# Editing a Binder for a Cyanobacterial Polymerase Nucleotidyl Transferase Domain

The target is a polymerase nucleotidyl transferase domain-containing protein from Cyanobacteriota.

Target sequence: MIPFSQIQAFSQQIAERFEPERIILFGSYACGEPNKNSDVDLLVILPFEELPVHKAIEIRQRVPATFPLDLIARTPEQIQQRLEMGDFFIQDILNNGQVLYEAHHSRMD

Starting binder sequence: SKEIKRNYKRTLKKEIKRIFRQIRKALGGKLKNLSDFEKEFEEQFEKGDNEKIIKLLKELLEKVKKQKDPALKYIPEDIEEVIEFLEEQQ

A model of the two together, with the target as the first chain:
Amino acid sequence: MIPFSQIQAFSQQIAERFEPERIILFGSYACGEPNKNSDVDLLVILPFEELPVHKAIEIRQRVPATFPLDLIARTPEQIQQRLEMGDFFIQDILNNGQVLYEAHHSRMD
Amino acid sequence: SKEIKRNYKRTLKKEIKRIFRQIRKALGGKLKNLSDFEKEFEEQFEKGDNEKIIKLLKELLEKVKKQKDPALKYIPEDIEEVIEFLEEQQ
């Protein structure tokens, strides 16, 4: 079982290097029922132009995890698009996930 | 070189497992033999045979597109992105 403080510290390292809009914990660690085989599940929302898999790999390379990690990278536009299409996986993360980091920048325009 | 690097392999495996889970949840039993298809994919994925993995994903893409289920509007995009990534690695 991975302590929440370790997950929080890891998310802070991502935030420092990538300046995401949000980092959301989902899956069993967010619902409070992880077991010894559970991955830490993170959604990182940030702007990028490459394939989501490329961005996810880049983040894992620059901020190595010491625990089992499933990391998903999406742009804010991709999140909005998937919500409009009825993507229940994305909807569940946004509705029931635990926000670990959220940028405070005001959106001007 | 002929094998997917370890850090790519872990990320790709999780993304693909998520795709199968979403297909299974959306279609139920409509796509027969999905479990057998997934088992073959896992075998080829462990071998690192990118050409066969791409072929299997293209077959899955066509099977999913033939389903006229509104819940599957976004899944072809996810499959295509994995195919594109793998083709770049060749």
């Amino acid at each position: 079982m991975i302590p929440f403080s370790q997950i929080q510290a890891f998310s802070q390292q991502i935030a420092e290097r990538f300046e995401p809009e949000r980092i959301i914990l989902f899956g069993s660690y967010a619902c409070g029922e992880p077991n010894k085989n559970s991955d830490v599940d993170l959604l990182v929302i940030l702007p990028f132009e490459e394939l989501p898999v490329h961005k996810a790999i880049e983040i894992r390379q620059r901020v190595p995890a010491t625990f089992p990690l499933d990391l998903i990278a999406r742009t804010p536009e991709q999140i909005q698009q998937r919500l409009e299409m009825g993507d229940f996986f994305i909807q569940d993360i946004l509705n029931n996930g635990q926000v670990l980091y959220e940028a405070h920048h005001s959106r001007m325009d | 070189s002929k094998e997917i690097k370890r850090n790519y392999k872990r990320t790709l495996k999780k993304e693909i497992k998520r795709i199968f889970r979403q297909i299974r949840k959306a279609l139920g039993g409509k796509l027969k033999n999905l479990s057998d298809f997934e088992k073959e994919f896992e075998e080829q994925f462990e071998k690192g045979d990118n050409e066969k993995i791409i072929k299997l994903l293209k077959e899955l893409l066509e099977k999913v597109k033939k389903q006229k289920d509104p819940a599957l509007k976004y899944i072809p995009e996810d499959i295509e992105e994995v195919i594109e990534f793998l083709e770049e690695q060749q």

Every structure and every binding outcome described here was computed, not measured in a laboratory.

## A26I and Y74P

The first variant changes two binder positions, A26 in helix 1 and Y74 in helix 4. Together the edits are expected to help, and both are carried into the working design. A26 has no steady contact with the target, and I26 only just reaches the target's F88. At position 74, tyrosine lies against the target's R82, M85 and D87, and the smaller proline still touches all three. Elsewhere, the binder's I4 now meets the target's Q61, and its R10 lies along R60. One plausible reading is that a little more nonpolar surface near F88 is useful, but the pair was tried together, so neither edit can claim the gain.

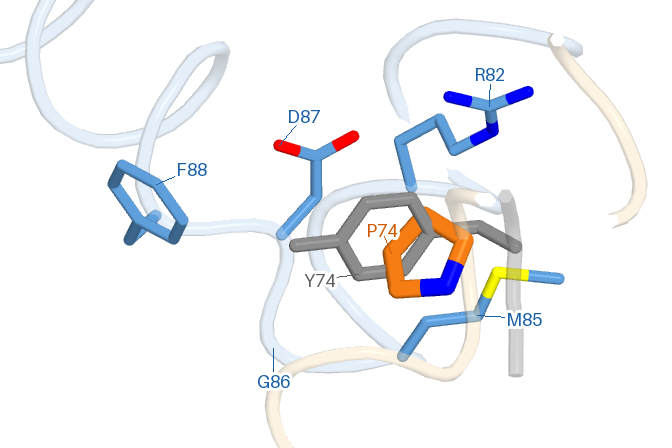
Close-up of Y74P beside the target's R82, M85 and D87, with the old side chain in gray, the new one in orange and the target's residues in blue. These views use one predicted model apiece and draw its polar contacts as dashes; the text counts only contacts that most of the models share.

## R18L and F85W

This variant replaces R18 in helix 1 with leucine and F85 in helix 4 with tryptophan. Predicted binding is greatly reduced, so the working design keeps R18 and F85. R18 forms a salt bridge with the target's D70 and also rests on I72 and F89. Leucine keeps the two nonpolar neighbors but, being uncharged, cannot pair with D70. F85 sits among the target's V53, H54 and I57. W85 touches L51, V53 and H54 and hydrogen-bonds to H54, yet it loses I57. The binder's K14 also gives up its salt bridge with the target's D39, and the contacts of I4 with Q61 and R10 with R60 disappear. The lost charge pairing probably contributes, though the variant cannot separate it from the effect of the bulkier tryptophan.

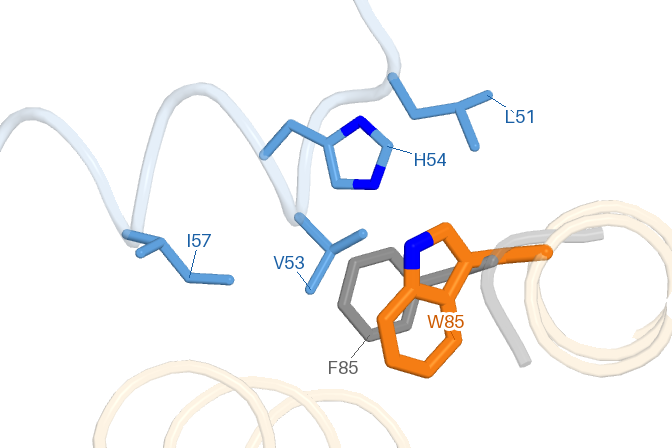
Close-up of F85W, with the target's L51, V53, H54 and I57.

## Y8M

A single edit in helix 1 turns Y8 into methionine. The variant is more likely to bind, by the model, and M8 joins the working design. Both side chains make the same contact, lying against the target's I57. What changes is the character of the partner: methionine is flexible and has no hydroxyl group, which may suit an aliphatic neighbor such as isoleucine. The contact list itself shows no new interaction, so this explanation remains tentative.

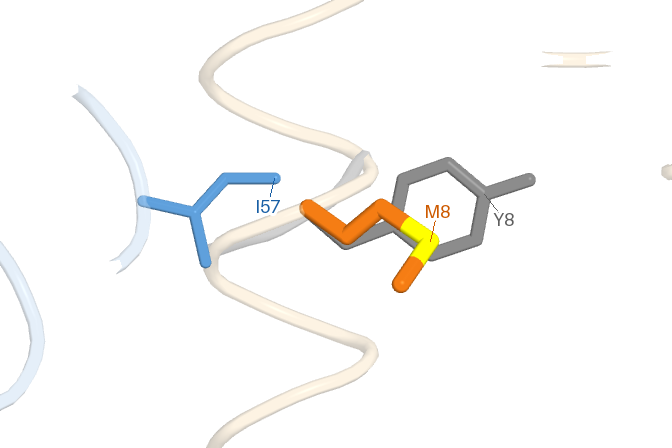
Close-up of Y8M against the target's I57.

## I26E and D78E

Here I26 in helix 1 becomes glutamate, and D78 in helix 4 is lengthened to glutamate as well. Predicted affinity is far lower, and neither edit is kept. Position 26 has no steady target contact in either version. D78 forms a salt bridge with the target's R82; E78 bridges both R74 and R82, but it also comes close to the target's D87, which carries the same negative charge. Repulsion from D87 may offset some of the extra pairing. That hardly accounts for so large a drop, and the contacts leave most of it unexplained.

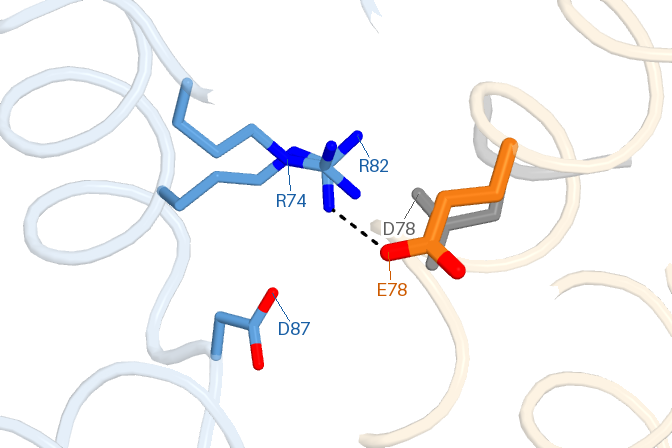
Close-up of D78E, with the target's R74, R82 and D87.

## F85N

Position 85 in helix 4 is now tested alone, with asparagine in place of phenylalanine. The edit is expected to hurt, and F85 stays. Phenylalanine touches the target's V53, H54 and I57, whereas asparagine holds on to V53 only. Some neighbors shift: the binder's M8 and L12 now reach V53, and N7 moves from R60 to I57, while T11 loses I57. These new contacts do not make up the difference. The likely reason is that asparagine is smaller and more polar, so it covers less of this largely nonpolar patch. Because nothing else was edited, the predicted loss can be assigned to position 85.

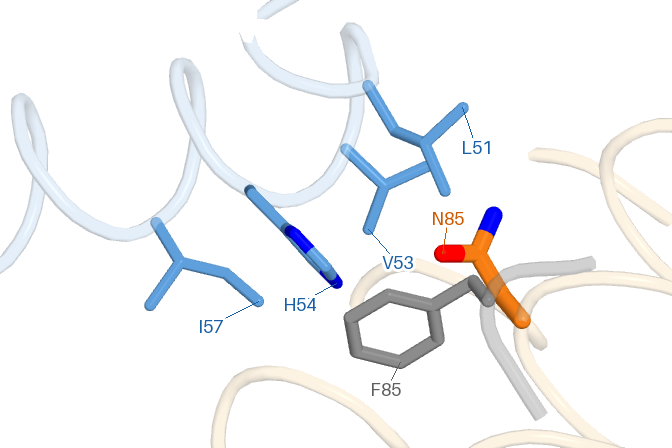
Close-up of F85N, with the target's L51, V53, H54 and I57.

## I4Y and E77I

The next variant places tyrosine at position 4 of helix 1 and isoleucine at position 77 of helix 4. By the model, this pair improves binding, and the working design takes up both edits. I4 touches the target's Q61, and Y4 reaches I57 as well. E77 forms a salt bridge with the target's R82, while I77 gives that up and lies against M85 instead. The binder's P74 also loses its contact with R82. The result suggests that added nonpolar contact can outweigh one surface salt bridge here, although the two edits cannot be credited separately.

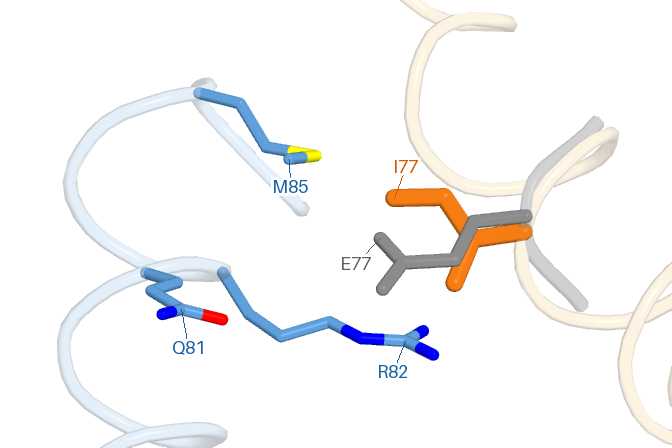
Close-up of E77I, with the target's R82 and M85.

## Q22N and E81N

Q22 in helix 1 and E81 in helix 4 both become asparagine. Predicted binding is essentially unchanged, and the working design keeps Q22 and E81. Q22 rests on the target's F88 and F89, and the shorter N22 still touches both. E81 contacts the target's P52; N81 comes only marginally near L51 and P52. Glutamine and asparagine share the same polar amide group, which may be why the swap at position 22 matters little. The weaker contact at position 81 carries no visible penalty either.

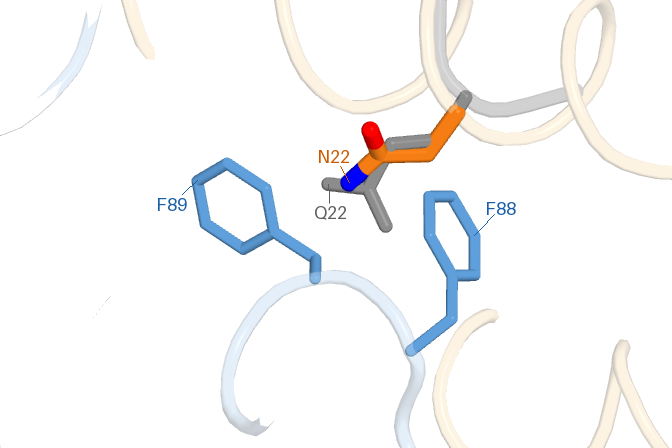
Close-up of Q22N beside the target's F88 and F89.

## K73N

K73, in helix 4, is replaced by asparagine. The model sees no real difference, and K73 remains. Lysine makes only slight contact with the target's M85, and asparagine does the same. With so little interaction on either side of the edit, a flat result is unsurprising.

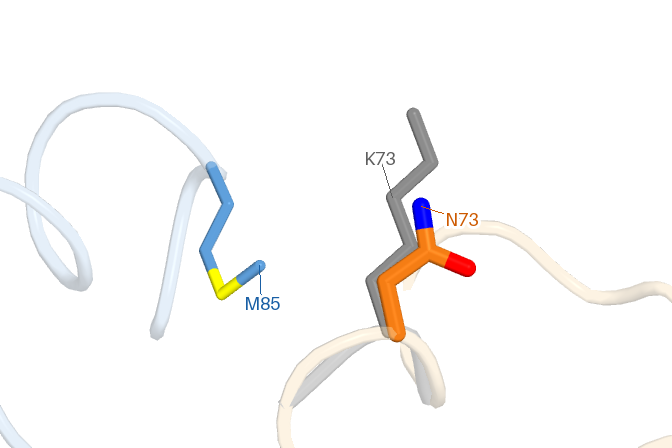
Close-up of K73N near the target's M85.

## F20A and Q22N

This variant cuts F20 down to alanine and again changes Q22 to asparagine, both in helix 1. Predicted affinity holds level, and the working design is left alone. Neither F20 nor A20 has a steady target contact, so removing the large ring costs nothing visible at the interface. N22 again stays against the target's F88 and F89, as Q22 does.

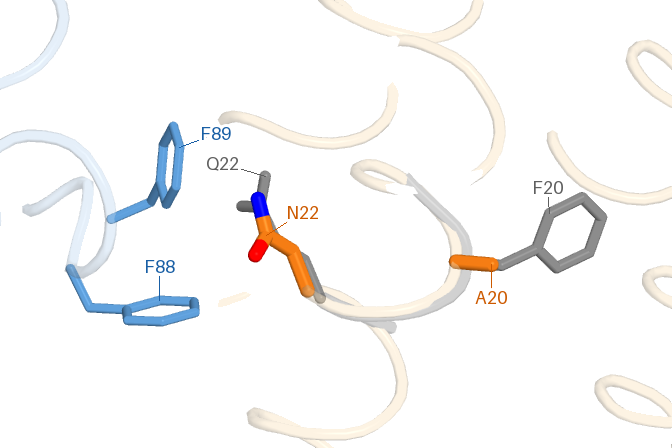
Close-up of Q22N and F20A, with the target's F88 and F89.

## R18V and P74L

Helix 1 receives valine at position 18, and helix 4 receives leucine at position 74. Expected binding stays about the same, so R18 and P74 are retained. V18 loses both the salt bridge with the target's D70 and the contact with I72, keeping only F89. L74 touches R82 as well as the M85 and D87 that P74 already meets. Other contacts rearrange: the binder's R10 forms salt bridges with the target's D39 and D70 and hydrogen-bonds to the backbone of L69, while K14 loses D39, I77 loses M85 and D78 loses R74. R10 may be supplying the positive charge that R18 no longer offers, which would fit the level result.

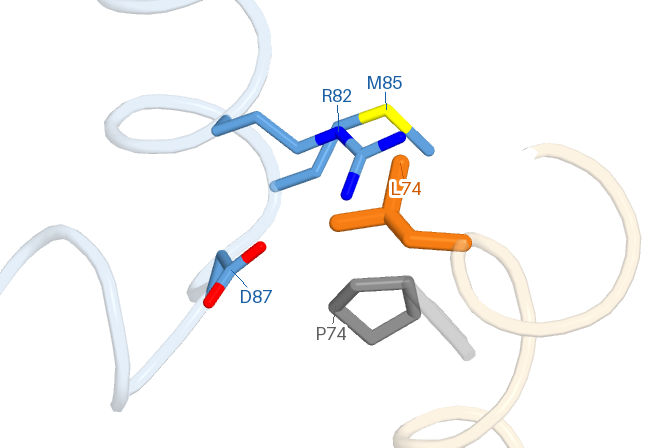
Close-up of P74L, with the target's R82, M85 and D87.

## Q22N

The asparagine edit at position 22 of helix 1 now stands alone. It leaves predicted binding where it was, and Q22 stays in the working design. Both side chains lie against the target's F88 and F89. With no second edit to mask an effect, this variant indicates that the shorter amide is an equivalent choice in the model.

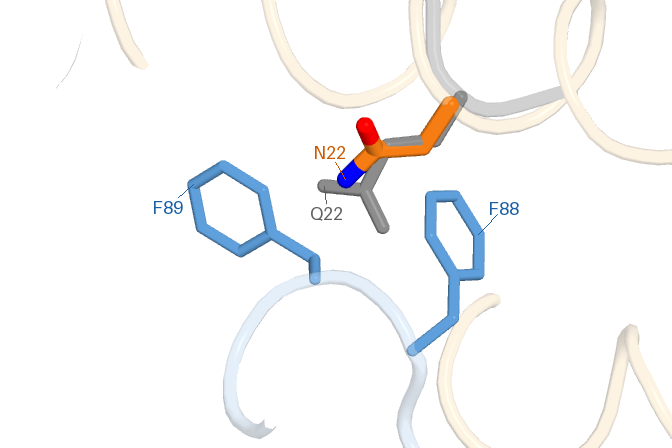
Close-up of Q22N alone, beside the target's F88 and F89.

## R10L and D78L

Two charged residues, R10 in helix 1 and D78 in helix 4, become leucine. The pair is neither more nor less likely to bind, by the model, and both original residues are kept. R10 sits near the target's R60, a positive charge facing another; L10 removes that clash and makes only slight contact with R60. D78 forms salt bridges with the target's R74 and R82, whereas L78 merely rests on R82. The binder's Y4 also loses Q61. Relief from repulsion at position 10 may balance the lost pairing at position 78, but the combined result cannot confirm it.

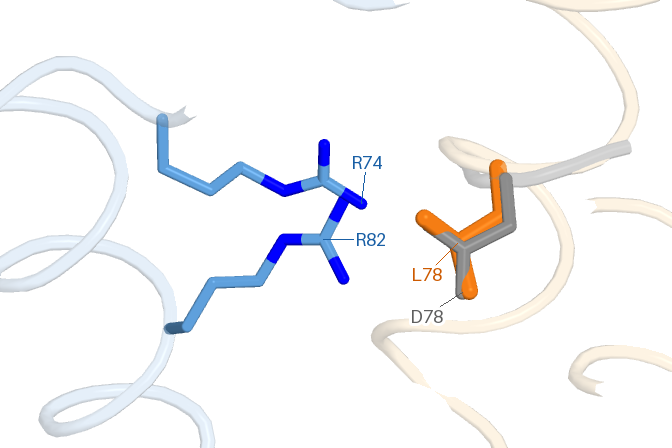
Close-up of D78L, with the target's R74 and R82.

## Y4N and I26F

In helix 1, Y4 becomes asparagine and I26 becomes phenylalanine. Predicted binding is reduced, and the working design keeps Y4 and I26. Y4 touches the target's I57 and Q61. N4 hydrogen-bonds to Q61 and stays against it, but no longer reaches I57. At position 26, isoleucine and phenylalanine both contact the target's F88. The binder's T11 also loses a hydrogen bond to R60. The smaller, polar asparagine losing its nonpolar neighbor is a reasonable suspect, though I26F could share the blame.

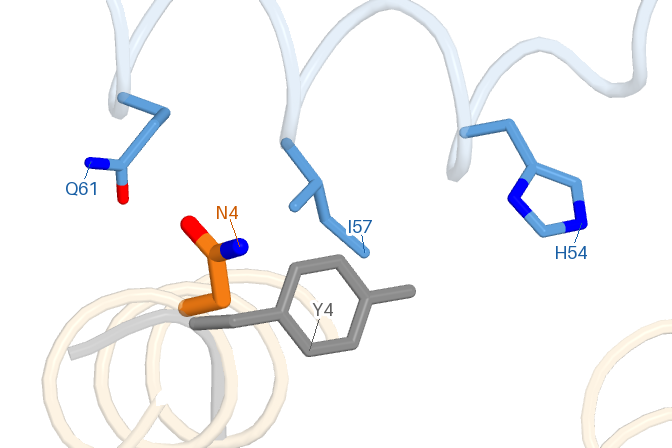
Close-up of Y4N, with the target's H54, I57 and Q61.

## N7M and K14L

This variant puts methionine at position 7 and leucine at position 14, both in helix 1. It is predicted to bind about as well as the working design, which stays as it is. N7 lies against the target's R60 and hydrogen-bonds to Q61; M7 loses the hydrogen bond but touches both residues. K14 forms a salt bridge with the target's D39 and rests on D70, and L14 keeps only the contact with D70. Polar interactions are exchanged for nonpolar ones with no net change in the prediction.

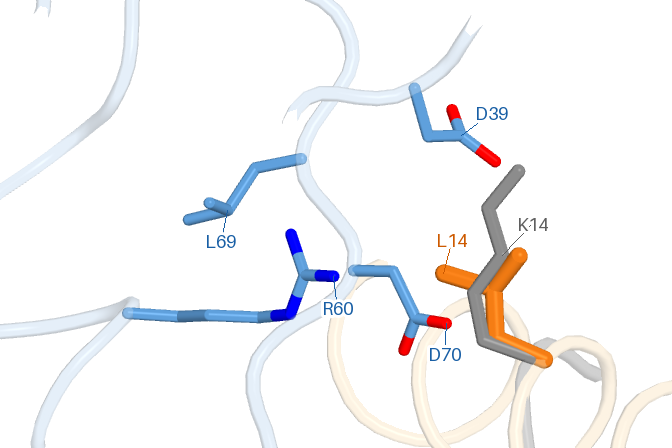
Close-up of K14L, with the target's D39, R60, L69 and D70.

## E84L and E88Q

Two glutamates in helix 4 are edited, E84 to leucine and E88 to glutamine. Predicted affinity does not move, and both glutamates remain. E84 and L84 each lie against the target's L51. E88 hydrogen-bonds to the target's H54, while Q88 loses that bond and comes only marginally near L51. A leucine facing L51 is a good nonpolar match, which may offset the lost hydrogen bond, but the model shows no net advantage.

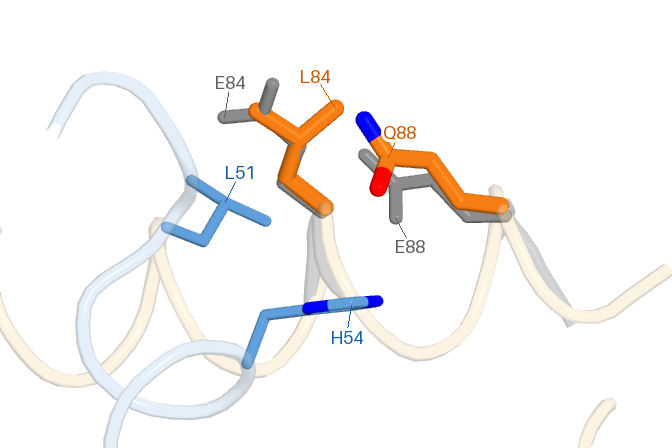
Close-up of E88Q and E84L, with the target's L51 and H54.

## K14N

Position 14 of helix 1 is edited alone, from lysine to asparagine. The prediction is unchanged, and K14 stays. Lysine's salt bridge with the target's D39 is lost, as expected for an uncharged side chain, while the contact with D70 survives. On this evidence, the D39 salt bridge adds little to predicted binding.

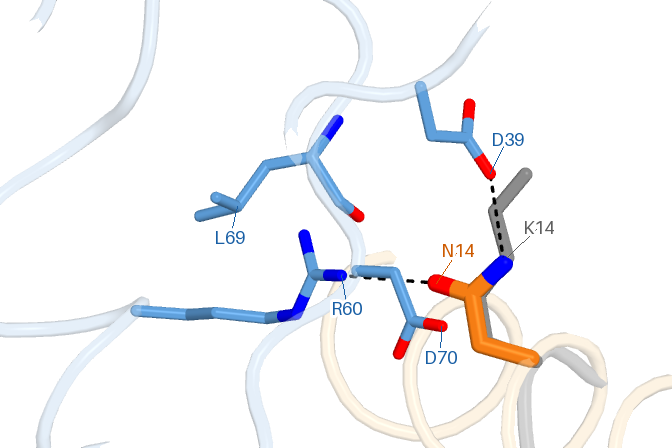
Close-up of K14N, with the target's D39, R60, L69 and D70.

## R18H and E88H

Histidine replaces R18 in helix 1 and E88 in helix 4. The variant is less likely to bind, by the model, and both edits are dropped. H18 still touches the target's D70, I72 and F89, with a hydrogen bond to D70 in place of arginine's salt bridge. H88 has no steady contact, so the hydrogen bond to the target's H54 is gone. The binder's T11 gains V53. Weaker charge pairing at D70 may contribute, but the contacts do not settle which edit matters more.

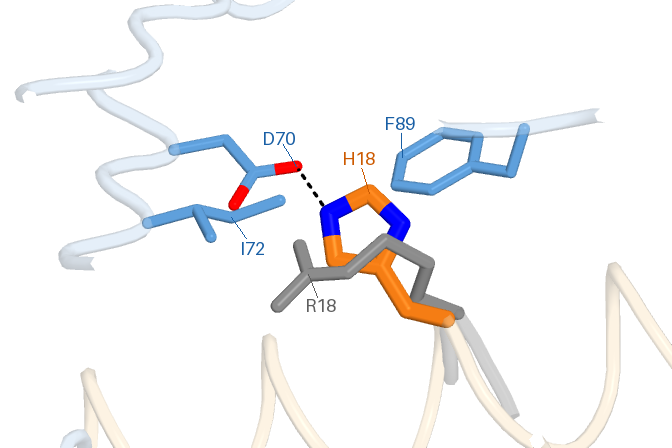
Close-up of R18H, with the target's D70, I72 and F89.

## I77F

I77, in helix 4, becomes phenylalanine. Predicted binding is unchanged, and isoleucine stays. Both side chains lie against the target's M85, so the model appears to accept either nonpolar shape there.

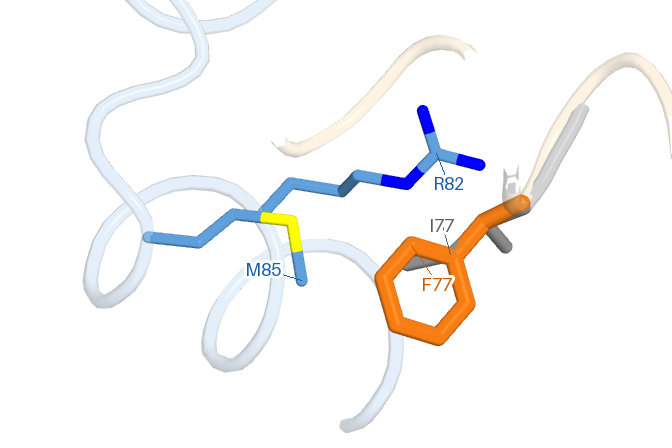
Close-up of I77F, with the target's R82 and M85.

## The best design

The best design overall is the working design as it now stands, carrying I4Y, Y8M, A26I, Y74P and E77I. Its predicted binding is much improved over the starting binder, and its modelled placement on the target is confident.

Final binder sequence: SKEYKRNMKRTLKKEIKRIFRQIRKILGGKLKNLSDFEKEFEEQFEKGDNEKIIKLLKELLEKVKKQKDPALKPIPIDIEEVIEFLEEQQ

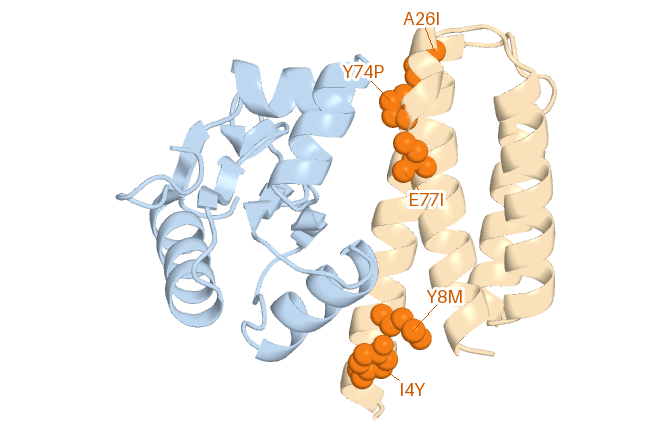
The whole final complex, with the target in pale blue, the binder in pale orange and the side chains that differ from the start shown as orange spheres.

## What this target wants from a binder

The predictions favor two binder helices that cover the target's nonpolar patches, with charged residues around them in a supporting role.

The clearest position is 85, where phenylalanine meets the target's V53, H54 and I57. Asparagine alone lowers predicted binding there, and tryptophan appears in a much weaker pair. Position 8 is also well isolated: methionine is favored over tyrosine against I57. At position 4, tyrosine spanning I57 and Q61 belongs to an improved pair and asparagine to a weaker one, so a large side chain with nonpolar surface looks preferable, though less certainly. Position 77 suits a nonpolar residue facing M85, with isoleucine and phenylalanine predicted to be equivalent.

Near F88, position 26 seems to favor isoleucine. Glutamate and phenylalanine both appear there in weaker variants, but always beside a second edit. Arginine at position 18, paired with D70, is a sensible default: leucine and histidine occur in weaker pairs, yet valine was tolerated alongside P74L.

Several positions leave room for choice. Asparagine matches glutamine at position 22 and lysine at positions 14 and 73, so the salt bridge from position 14 to D39 appears dispensable. Losing the salt bridges from position 78 to R74 and R82 was also tolerated, although only together with R10L.

What the predictions advise against most clearly is a small polar residue in the pocket around position 85. More tentatively, they caution against placing a negative charge near F88 or D87, and against counting on an added salt bridge or hydrogen bond to make up for lost nonpolar contact.